Interviewer: A lone tyrosine, in a loop near the end of the chain, is the only aromatic residue at this site on a DUF2283 domain-containing protein. The target sequence is: MKIKYHYDSEVDAIAIEIDIKKSDITIELTEHILVDMTNDGKLAGLEILDASEELSKLFNRAVSKEEMKQLLCEIKPESANGYLLQFESPQKKQKAASVLIPLYQSPLASV

The starting design, a 76-residue minibinder, is: RRYYRPRRRPRLIVIRLQYDEETRIFTVRVAKNEGGEWRWREPEIFDARDYDPGLSKNEIIAQILNYIMFKYLLNQ

Predicted structure:
Amino acid sequence: MKIKYHYDSEVDAIAIEIDIKKSDITIELTEHILVDMTNDGKLAGLEILDASEELSKLFNRAVSKEEMKQLLCEIKPESANGYLLQFESPQKKQKAASVLIPLYQSPLASV
Amino acid sequence: RRYYRPRRRPRLIVIRLQYDEETRIFTVRVAKNEGGEWRWREPEIFDARDYDPGLSKNEIIAQILNYIMFKYLLNQ
């Protein structure tokens, strides 16, 4: 999946741009993880708030704002469990992963 | 400041999902766009223990989301 990763250090937020489509649905999976989807079930965007803290939990160590600017990000389909969100710190040669939202199938597109 | 990264507003619904690990209860709140105005509906409660014990948390969330979508996008 092709994405653009952006970390805004002034507000400590990650924005992940996936596709420029109308967003029909927003799912707040936690107070800090917001997922945008189309009504036919496609991932349209992702935002992580308090991002350095959220990534520190994911990596099980402190992640500085400078390291946040250098992270590599990938989103992969995870068959029965939705999407896998993966971050890599090239500075520390470390990867961490979390499962995003479960796979959603729109009732509007289903037969 | 997220000034040059505006969050796109959803057109149809917003779903807030909270999960209490101790009680294993999902609390789901839905807001629906009705004529340009957002209205929150009564919370809906889902007990993870009512689901197939072989399902992961994410699989249960997927079933909850499918139910919510059916309820709020097809059956008004």

How do they meet?

Designer: The binder's first strand pairs with target residues Asp24 to Glu28, while its helix lies against the target loop carrying that tyrosine, Tyr104. All structures and binding changes here are computed predictions, not laboratory measurements.

Interviewer: Take Arg7 to Ile, Pro10 to Ile and Ser56 to Leu. Arg7 forms salt bridges with target Asp36 and Glu47, Pro10 rests on target Ile25 and Thr26, and Ser56 hydrogen-bonds to target Asn81. Does binding get better or worse?

Designer: Far worse, the prediction says. The mutant cannot be placed reliably, so its contacts are unknown. Losing polar partners may contribute, but no single substitution can be blamed.

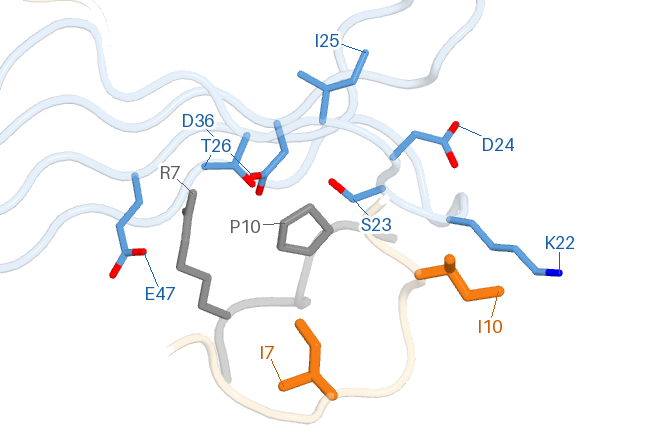
Arg7 to Ile and Pro10 to Ile, overlaid on the earlier pose near target Ile25, Asp36 and Glu47, with old side chains gray, new ones orange and target residues blue. Each close-up shows one of several predicted models, with close polar atoms joined by dashes; the discussion ignores those that don't recur across predictions.

Interviewer: Now Tyr3 to Arg and Phe70 to Tyr. Tyr3 has no lasting contact, and Phe70 grazes target Pro107. Where does this mutant stand?

Designer: Ahead in predicted binding, so it becomes the incumbent. Neither new side chain holds a steady contact, so any benefit looks indirect. Binder Arg1 now pairs with target Asp50, and binder Tyr4 settles on target Ala13 and Leu49.

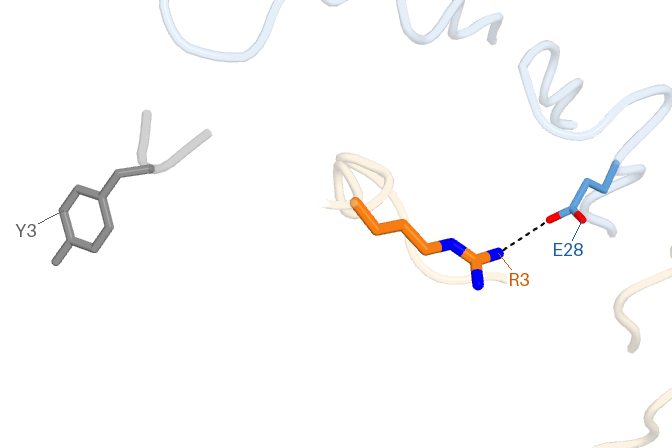
Tyr3 to Arg near target Glu28, with the old binder overlaid on the new pose.

Interviewer: Estimate the effect of Arg8 to Tyr, Leu17 to Ile and Met69 to Ala. Arg8 bonds to the backbone of target Lys21 and Ala44, Leu17 pairs with target Glu28, and Met69 lies against target Ile25, Ile27, Met37 and Tyr104.

Designer: It likely impairs predicted binding. Tyr8 meets target Ile20 and Lys21, and Ile17 keeps the pairing, but Ala69 touches only target Pro107. Alanine is probably too short to cover the hydrophobic patch that methionine reaches.

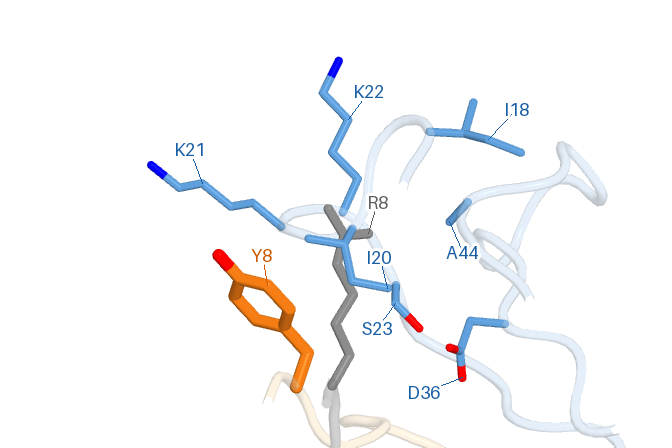
Arg8 to Tyr beside target Ile20, Lys21 and Ala44.

Interviewer: Rate Arg1 to Asn, Ile13 to Leu and Asn66 to Ser for affinity. Arg1 pairs with target Asp50, Ile13 sits on target Ile25, and Asn66 bonds to the backbone of target Tyr104 and Gln105.

Designer: Strongly positive, by prediction, and all three carry into the new incumbent. Asn1 gives up the salt bridge, Leu13 keeps its predecessor's contacts, and Ser66 bonds to and rests against target Gln105. The smaller serine may let the helix seat better, since binder Ile61, Leu65 and Leu73 gain target Pro102, Tyr104 and Pro107 respectively. The credit remains shared.

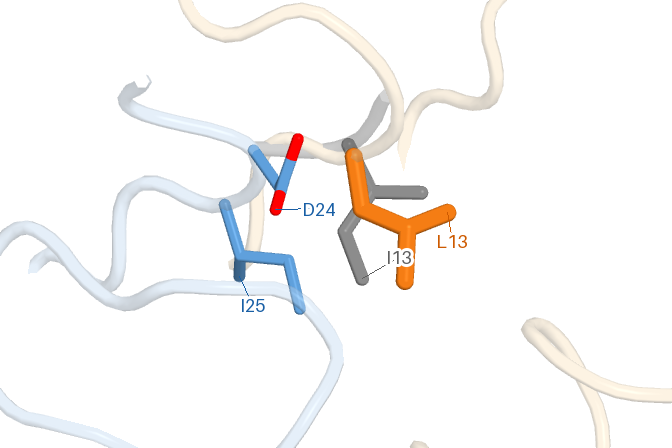
Ile13 to Leu beside target Asp24 and Ile25.

Interviewer: Does binding improve with Arg2 to Trp and Ala62 to Ser? Arg2 has no steady partner, and Ala62 skims target Pro102, Leu103 and Tyr104.

Designer: It is predicted to worsen. Trp2 only brushes target Glu31. Ser62 bonds to the backbone of target Leu103, but binder Met69 loses target Ile27 and binder Leu73 loses target Pro107. The new bond may come at the expense of helix packing.

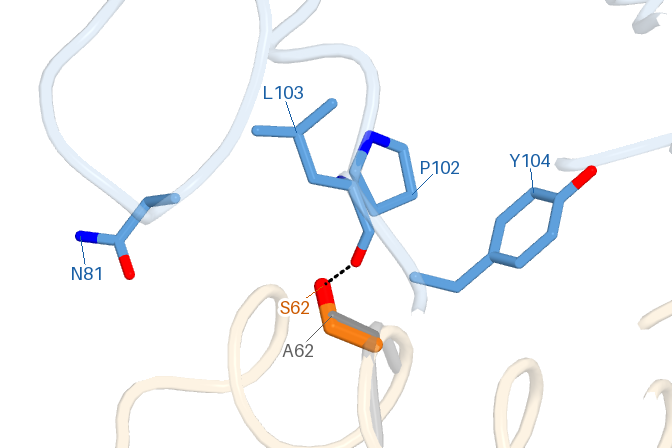
Ala62 to Ser beside target Pro102, Leu103 and Tyr104.

Interviewer: Where does Arg2 to Trp stand when paired with Arg9 to Pro? Arg9 just reaches target Ser23.

Designer: Level with the incumbent in the prediction, so neither is kept. Neither new residue engages the target steadily. Trp2 seems tolerated, which points to Ser62 as the previous mutant's problem.

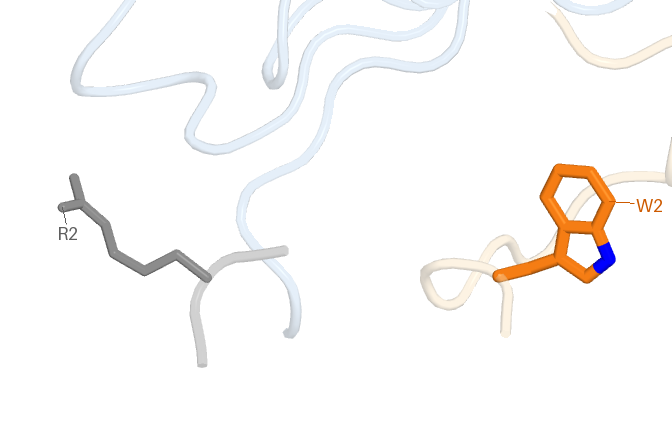
Arg2 to Trp, with the old binder overlaid on the new pose and no target residue close enough to draw.

Interviewer: Estimate Arg2 to Lys, Arg7 to Ser and Arg16 to His. Arg2 is free, Arg7's backbone bonds to target Glu47, and Arg16 forms a salt bridge with target Glu28.

Designer: Modelled binding is severely impaired. Lys2 finds target Asp50, but Ser7 loses its hold, and His16 touches target Glu28 without the salt bridge. Histidine is shorter and mostly uncharged, though either lost arginine contact could matter.

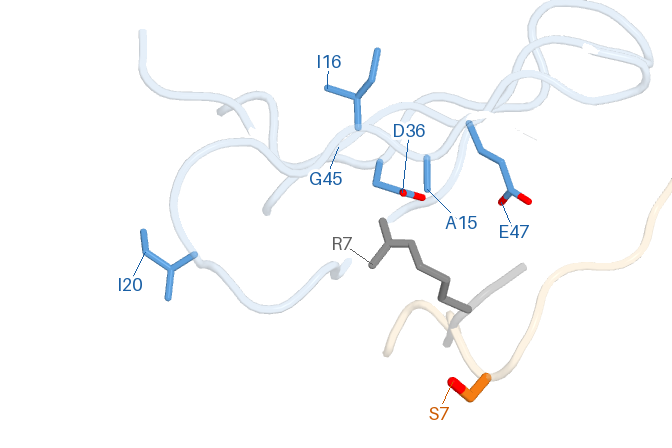
Arg7 to Ser near target Asp36 and Glu47.

Interviewer: Rate Arg16 to Phe, again at that salt bridge, with Glu59 to Leu. Glu59 lightly touches target Asn81.

Designer: Strongly negative for predicted affinity. Phe16 lies on target Glu28 and Leu59 on target Asn81, each putting a nonpolar group against a polar one. Both replacements of Arg16 accompany large losses, suggesting that its charge matters.

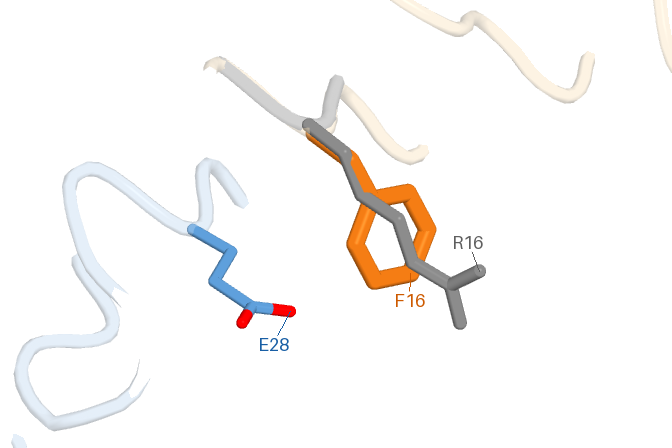
Arg16 to Phe beside target Glu28.

Interviewer: Better or worse with the reversions Arg3 to Tyr and Ser66 to Asn? Arg3 brushes target Glu31, and Ser66 bonds to the backbone of target Gln105.

Designer: Worse, as modelled. Tyr3 finds no steady partner. Asn66 leans on target Tyr104 without that bond, while binder Leu65 loses the same ring. Asparagine may compete with its neighbour for it.

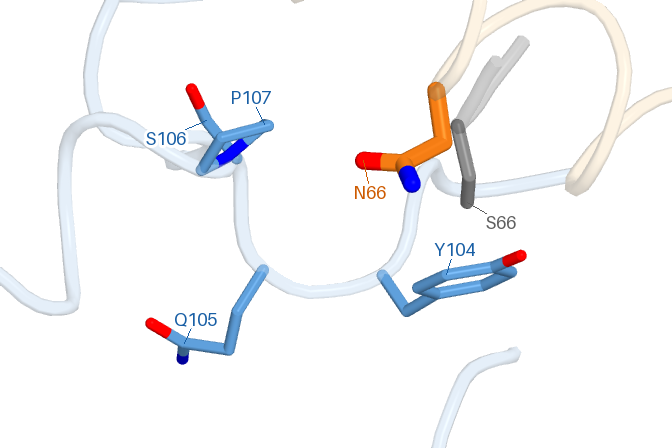
Ser66 to Asn beside target Tyr104 and Gln105.

Interviewer: Where do Leu12 to Lys, Ile15 to Met and Asn58 to Leu leave us? Leu12 touches target Asp24 and Asn39, and Ile15 covers target Ile27. Asn58 bonds to the backbone of target Asn81 and touches target Leu100 and Pro102.

Designer: Far behind in predicted binding. The strand stays paired, but Lys12 loses target Asn39, and Leu58, whose side chain cannot hydrogen-bond, keeps only target Pro102. Met15 still covers target Ile27, while binder Met69 loses it. Any of these could contribute.

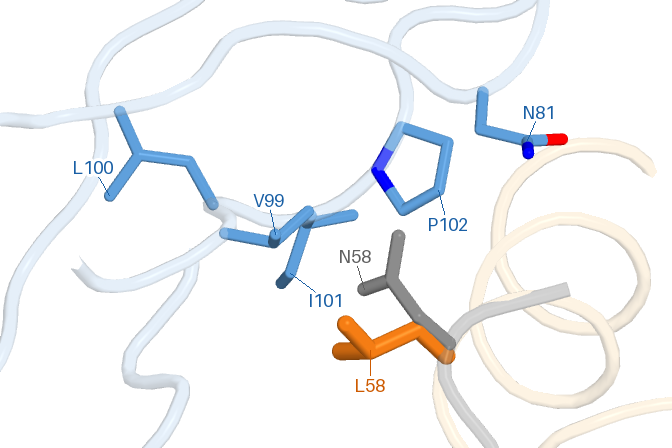
Asn58 to Leu near target Asn81, Leu100 and Pro102.

Interviewer: Estimate Ile15 to Met, over target Ile27 again, with Ile61 to Leu. Ile61 rests on target Pro102.

Designer: Another large predicted loss. Met15 keeps its contacts, but Leu61 hardly reaches target Pro102, the binder shifts, and binder Met69 again leaves target Ile27. Branched isoleucine may brace the strand and helix better than flexible methionine, though position 15 never changes alone.

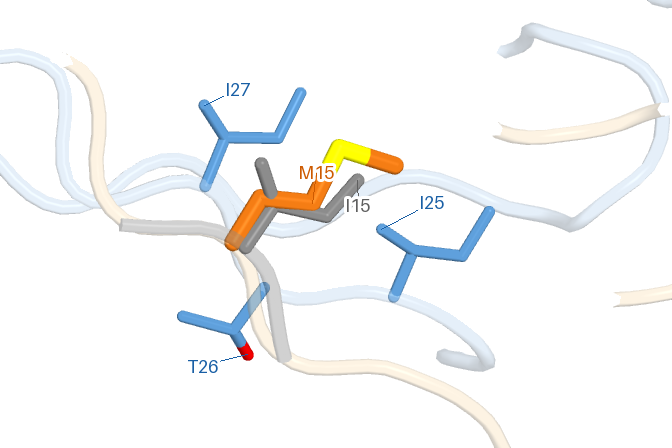
Ile15 to Met beside target Ile25, Thr26 and Ile27.

Interviewer: Rate Tyr4 to Leu with Ser66 to Gln. Tyr4 lies on target Val11 and Leu49, and Ser66 holds the backbone of target Gln105.

Designer: Null for predicted affinity, so the incumbent stays. Leu4 retains target Val11, and Gln66 retains the hydrogen bond. Since glutamine is larger than asparagine, small size alone cannot explain position 66. Making that bond while leaving target Tyr104 to binder Leu65 may matter more.

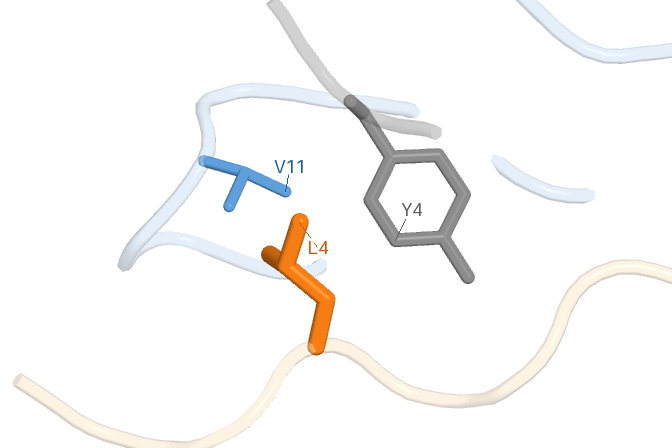
Tyr4 to Leu beside target Val11, with the old binder overlaid on the new pose.

Interviewer: Better or worse with Tyr70 to Asn and Leu74 to Phe? In the incumbent both rest on target Pro107, and Tyr70 also meets target Gln105.

Designer: The prediction is worse. Phe74 adds target Leu108, but Asn70 scarcely touches target Pro107, and binder Ser66 loses its hydrogen bond. Aromatic rings pack well against proline, a surface asparagine probably cannot replace.

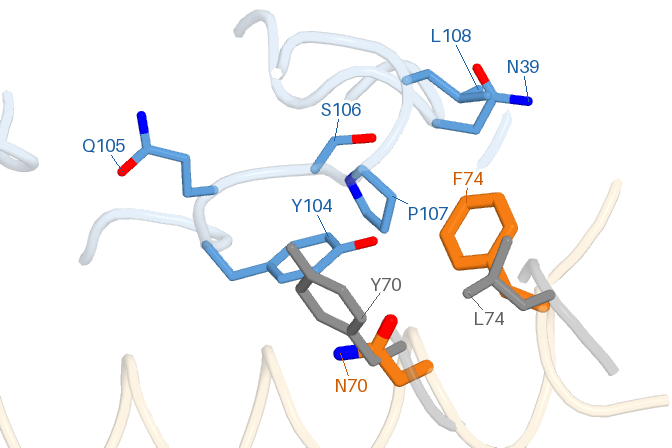
Tyr70 to Asn and Leu74 to Phe near target Gln105, Pro107 and Leu108.

Interviewer: Where does a mutant with Arg8 to Tyr, Pro10 to Gly and Leu12 to Asp stand? Arg8 skims target Ile20 through Ser23, Pro10 sits on target Ile25 and Thr26, and Leu12 touches target Asp24 and Asn39.

Designer: About level in predicted binding, so none is adopted. Tyr8 and the Gly10 backbone both engage target Thr26. Asp12 brings a like charge near target Asp24 but keeps the backbone pairing. This loop seems able to rearrange and compensate.

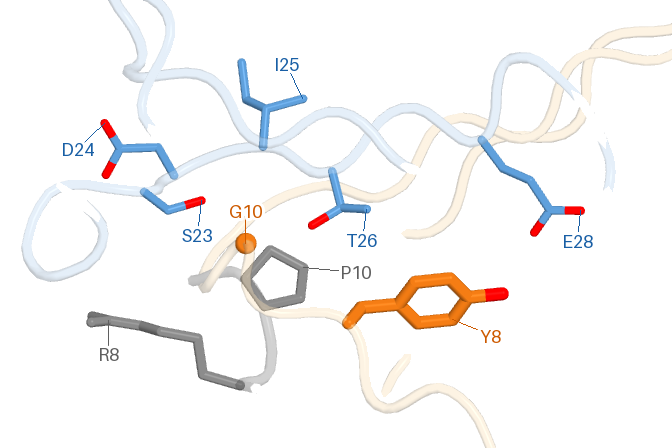
Arg8 to Tyr and Pro10 to Gly near target Ile25 and Thr26, with the old binder overlaid on the new pose.

Interviewer: Estimate Arg2 to Met, Leu65 to Ile and Leu74 to Phe. Arg2 is free, Leu65 spans target Ile27, Pro102 and Tyr104, and Leu74 touches target Pro107.

Designer: They likely impair modelled binding. Met2 grazes target Val11, Ile65 loses target Pro102, and Phe74 again adds target Leu108. Isoleucine branches nearer the backbone and may fit less well, but Phe74 is also suspect, appearing in a second weaker mutant.

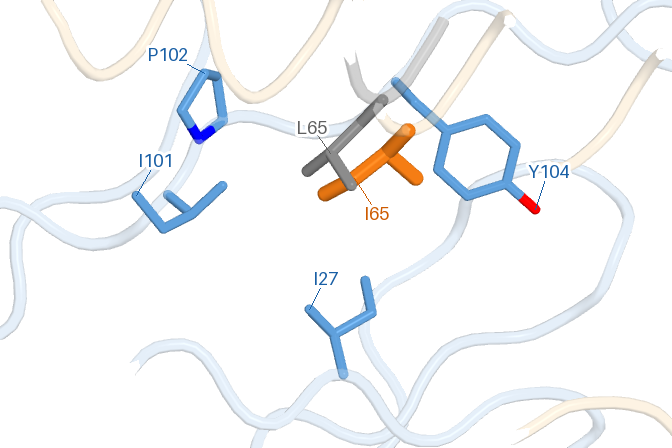
Leu65 to Ile among target Ile27, Pro102 and Tyr104.

Interviewer: Rate Arg3 to Tyr, Leu12 to Phe and Leu74 to Val. The old residues meet target Glu31, Asp24 with Asn39, and Pro107, respectively.

Designer: Null, as computed, leaving the incumbent in place. Tyr3 touches target Asp8, while Phe12 and Val74 preserve the existing contacts. Tyr3 seems tolerable, making Asn66 the likelier cause of the loss in the double reversion.

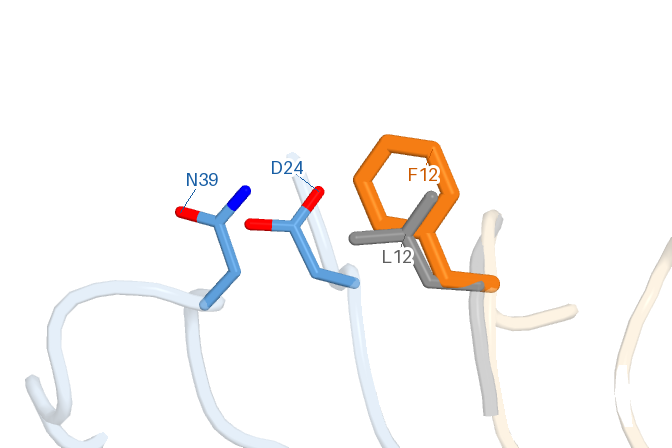
Leu12 to Phe beside target Asp24 and Asn39.

Interviewer: Better or worse with Met69 to His and Tyr70 to Leu? Met69 covers target Ile25, Ile27 and Tyr104, and Tyr70 lies on target Gln105 and Pro107.

Designer: Worse, in the prediction. His69 turns to target Asn39 and bonds to its backbone, while Leu70 has no lasting contact. One polar bond apparently does not repay the lost hydrophobic packing.

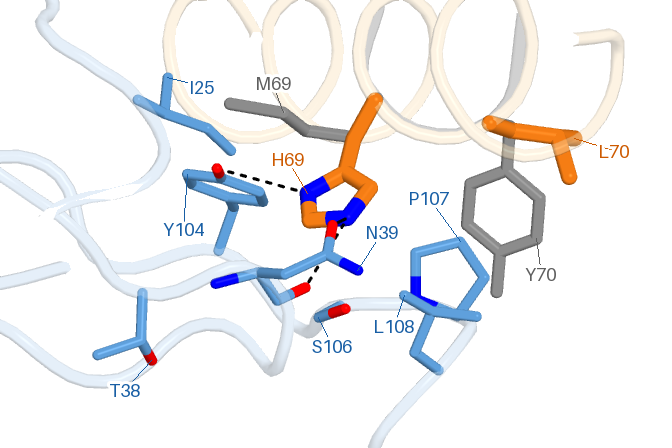
Met69 to His and Tyr70 to Leu near target Ile25, Asn39, Tyr104 and Pro107.

Interviewer: Where do Tyr4 to Glu, Arg8 to Met and Ala62 to Met stand? Tyr4 covers target Val11 and Leu49, Arg8 skims the target loop around Lys21, and Ala62 the one around Leu103.

Designer: Behind the incumbent in predicted binding. Met8 reaches target Ser23 and Met62 reaches target Leu103, but Glu4 loses its contacts. A charge probably suits that nonpolar patch poorly, and position 62 may prefer to stay small.

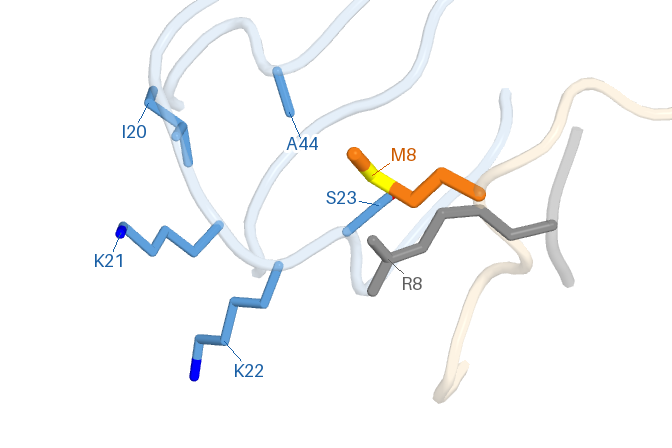
Arg8 to Met near target Lys21 and Ser23.

Interviewer: Which design comes out best overall?

Designer: The one carrying Arg1 to Asn, Tyr3 to Arg, Ile13 to Leu, Asn66 to Ser and Phe70 to Tyr. It is predicted to bind far better than the start, with a confidently modelled interface. Its sequence is: NRRYRPRRRPRLLVIRLQYDEETRIFTVRVAKNEGGEWRWREPEIFDARDYDPGLSKNEIIAQILSYIMYKYLLNQ

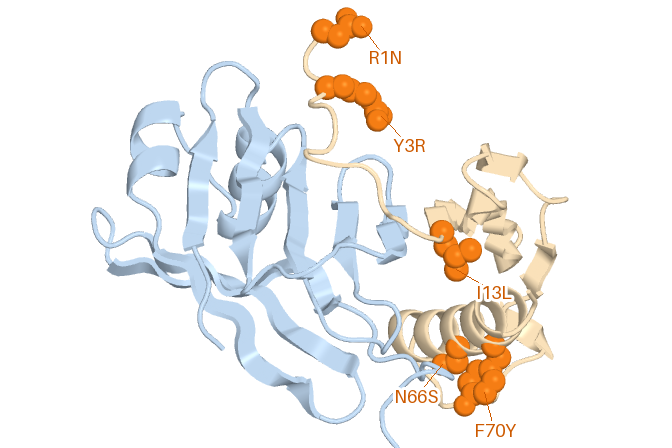
The final complex, with the target pale blue, the binder pale orange and side chains that differ from the start as orange spheres.

Interviewer: What does this target want from a binder?

Designer: The predictions favor a strand paired along target Asp24 to Glu28, with binder Leu13 on target Ile25, branched Ile15 on target Ile27 and positive Arg16 against target Glu28. On the helix, they favor hydrophobic Ile61, Leu65, Met69 and Leu73 covering target Ile25, Ile27, Pro102, Tyr104 and Pro107, with aromatic Tyr70 on that last proline. Binder Asn58 and Ser66 supply hydrogen bonds to the target backbone, and glutamine also serves at 66.

Binder positions 2, 3, 8, 9 and 12 look more forgiving, while 4 seems to prefer a hydrophobic side chain. Most substitutions come in groups, so individual preferences are inferences. Still, the predictions argue against removing Arg7 or Arg16, placing methionine at 15, asparagine at 66 or phenylalanine at 74, enlarging Ala62, and trading the helix's hydrophobic packing for an isolated hydrogen bond.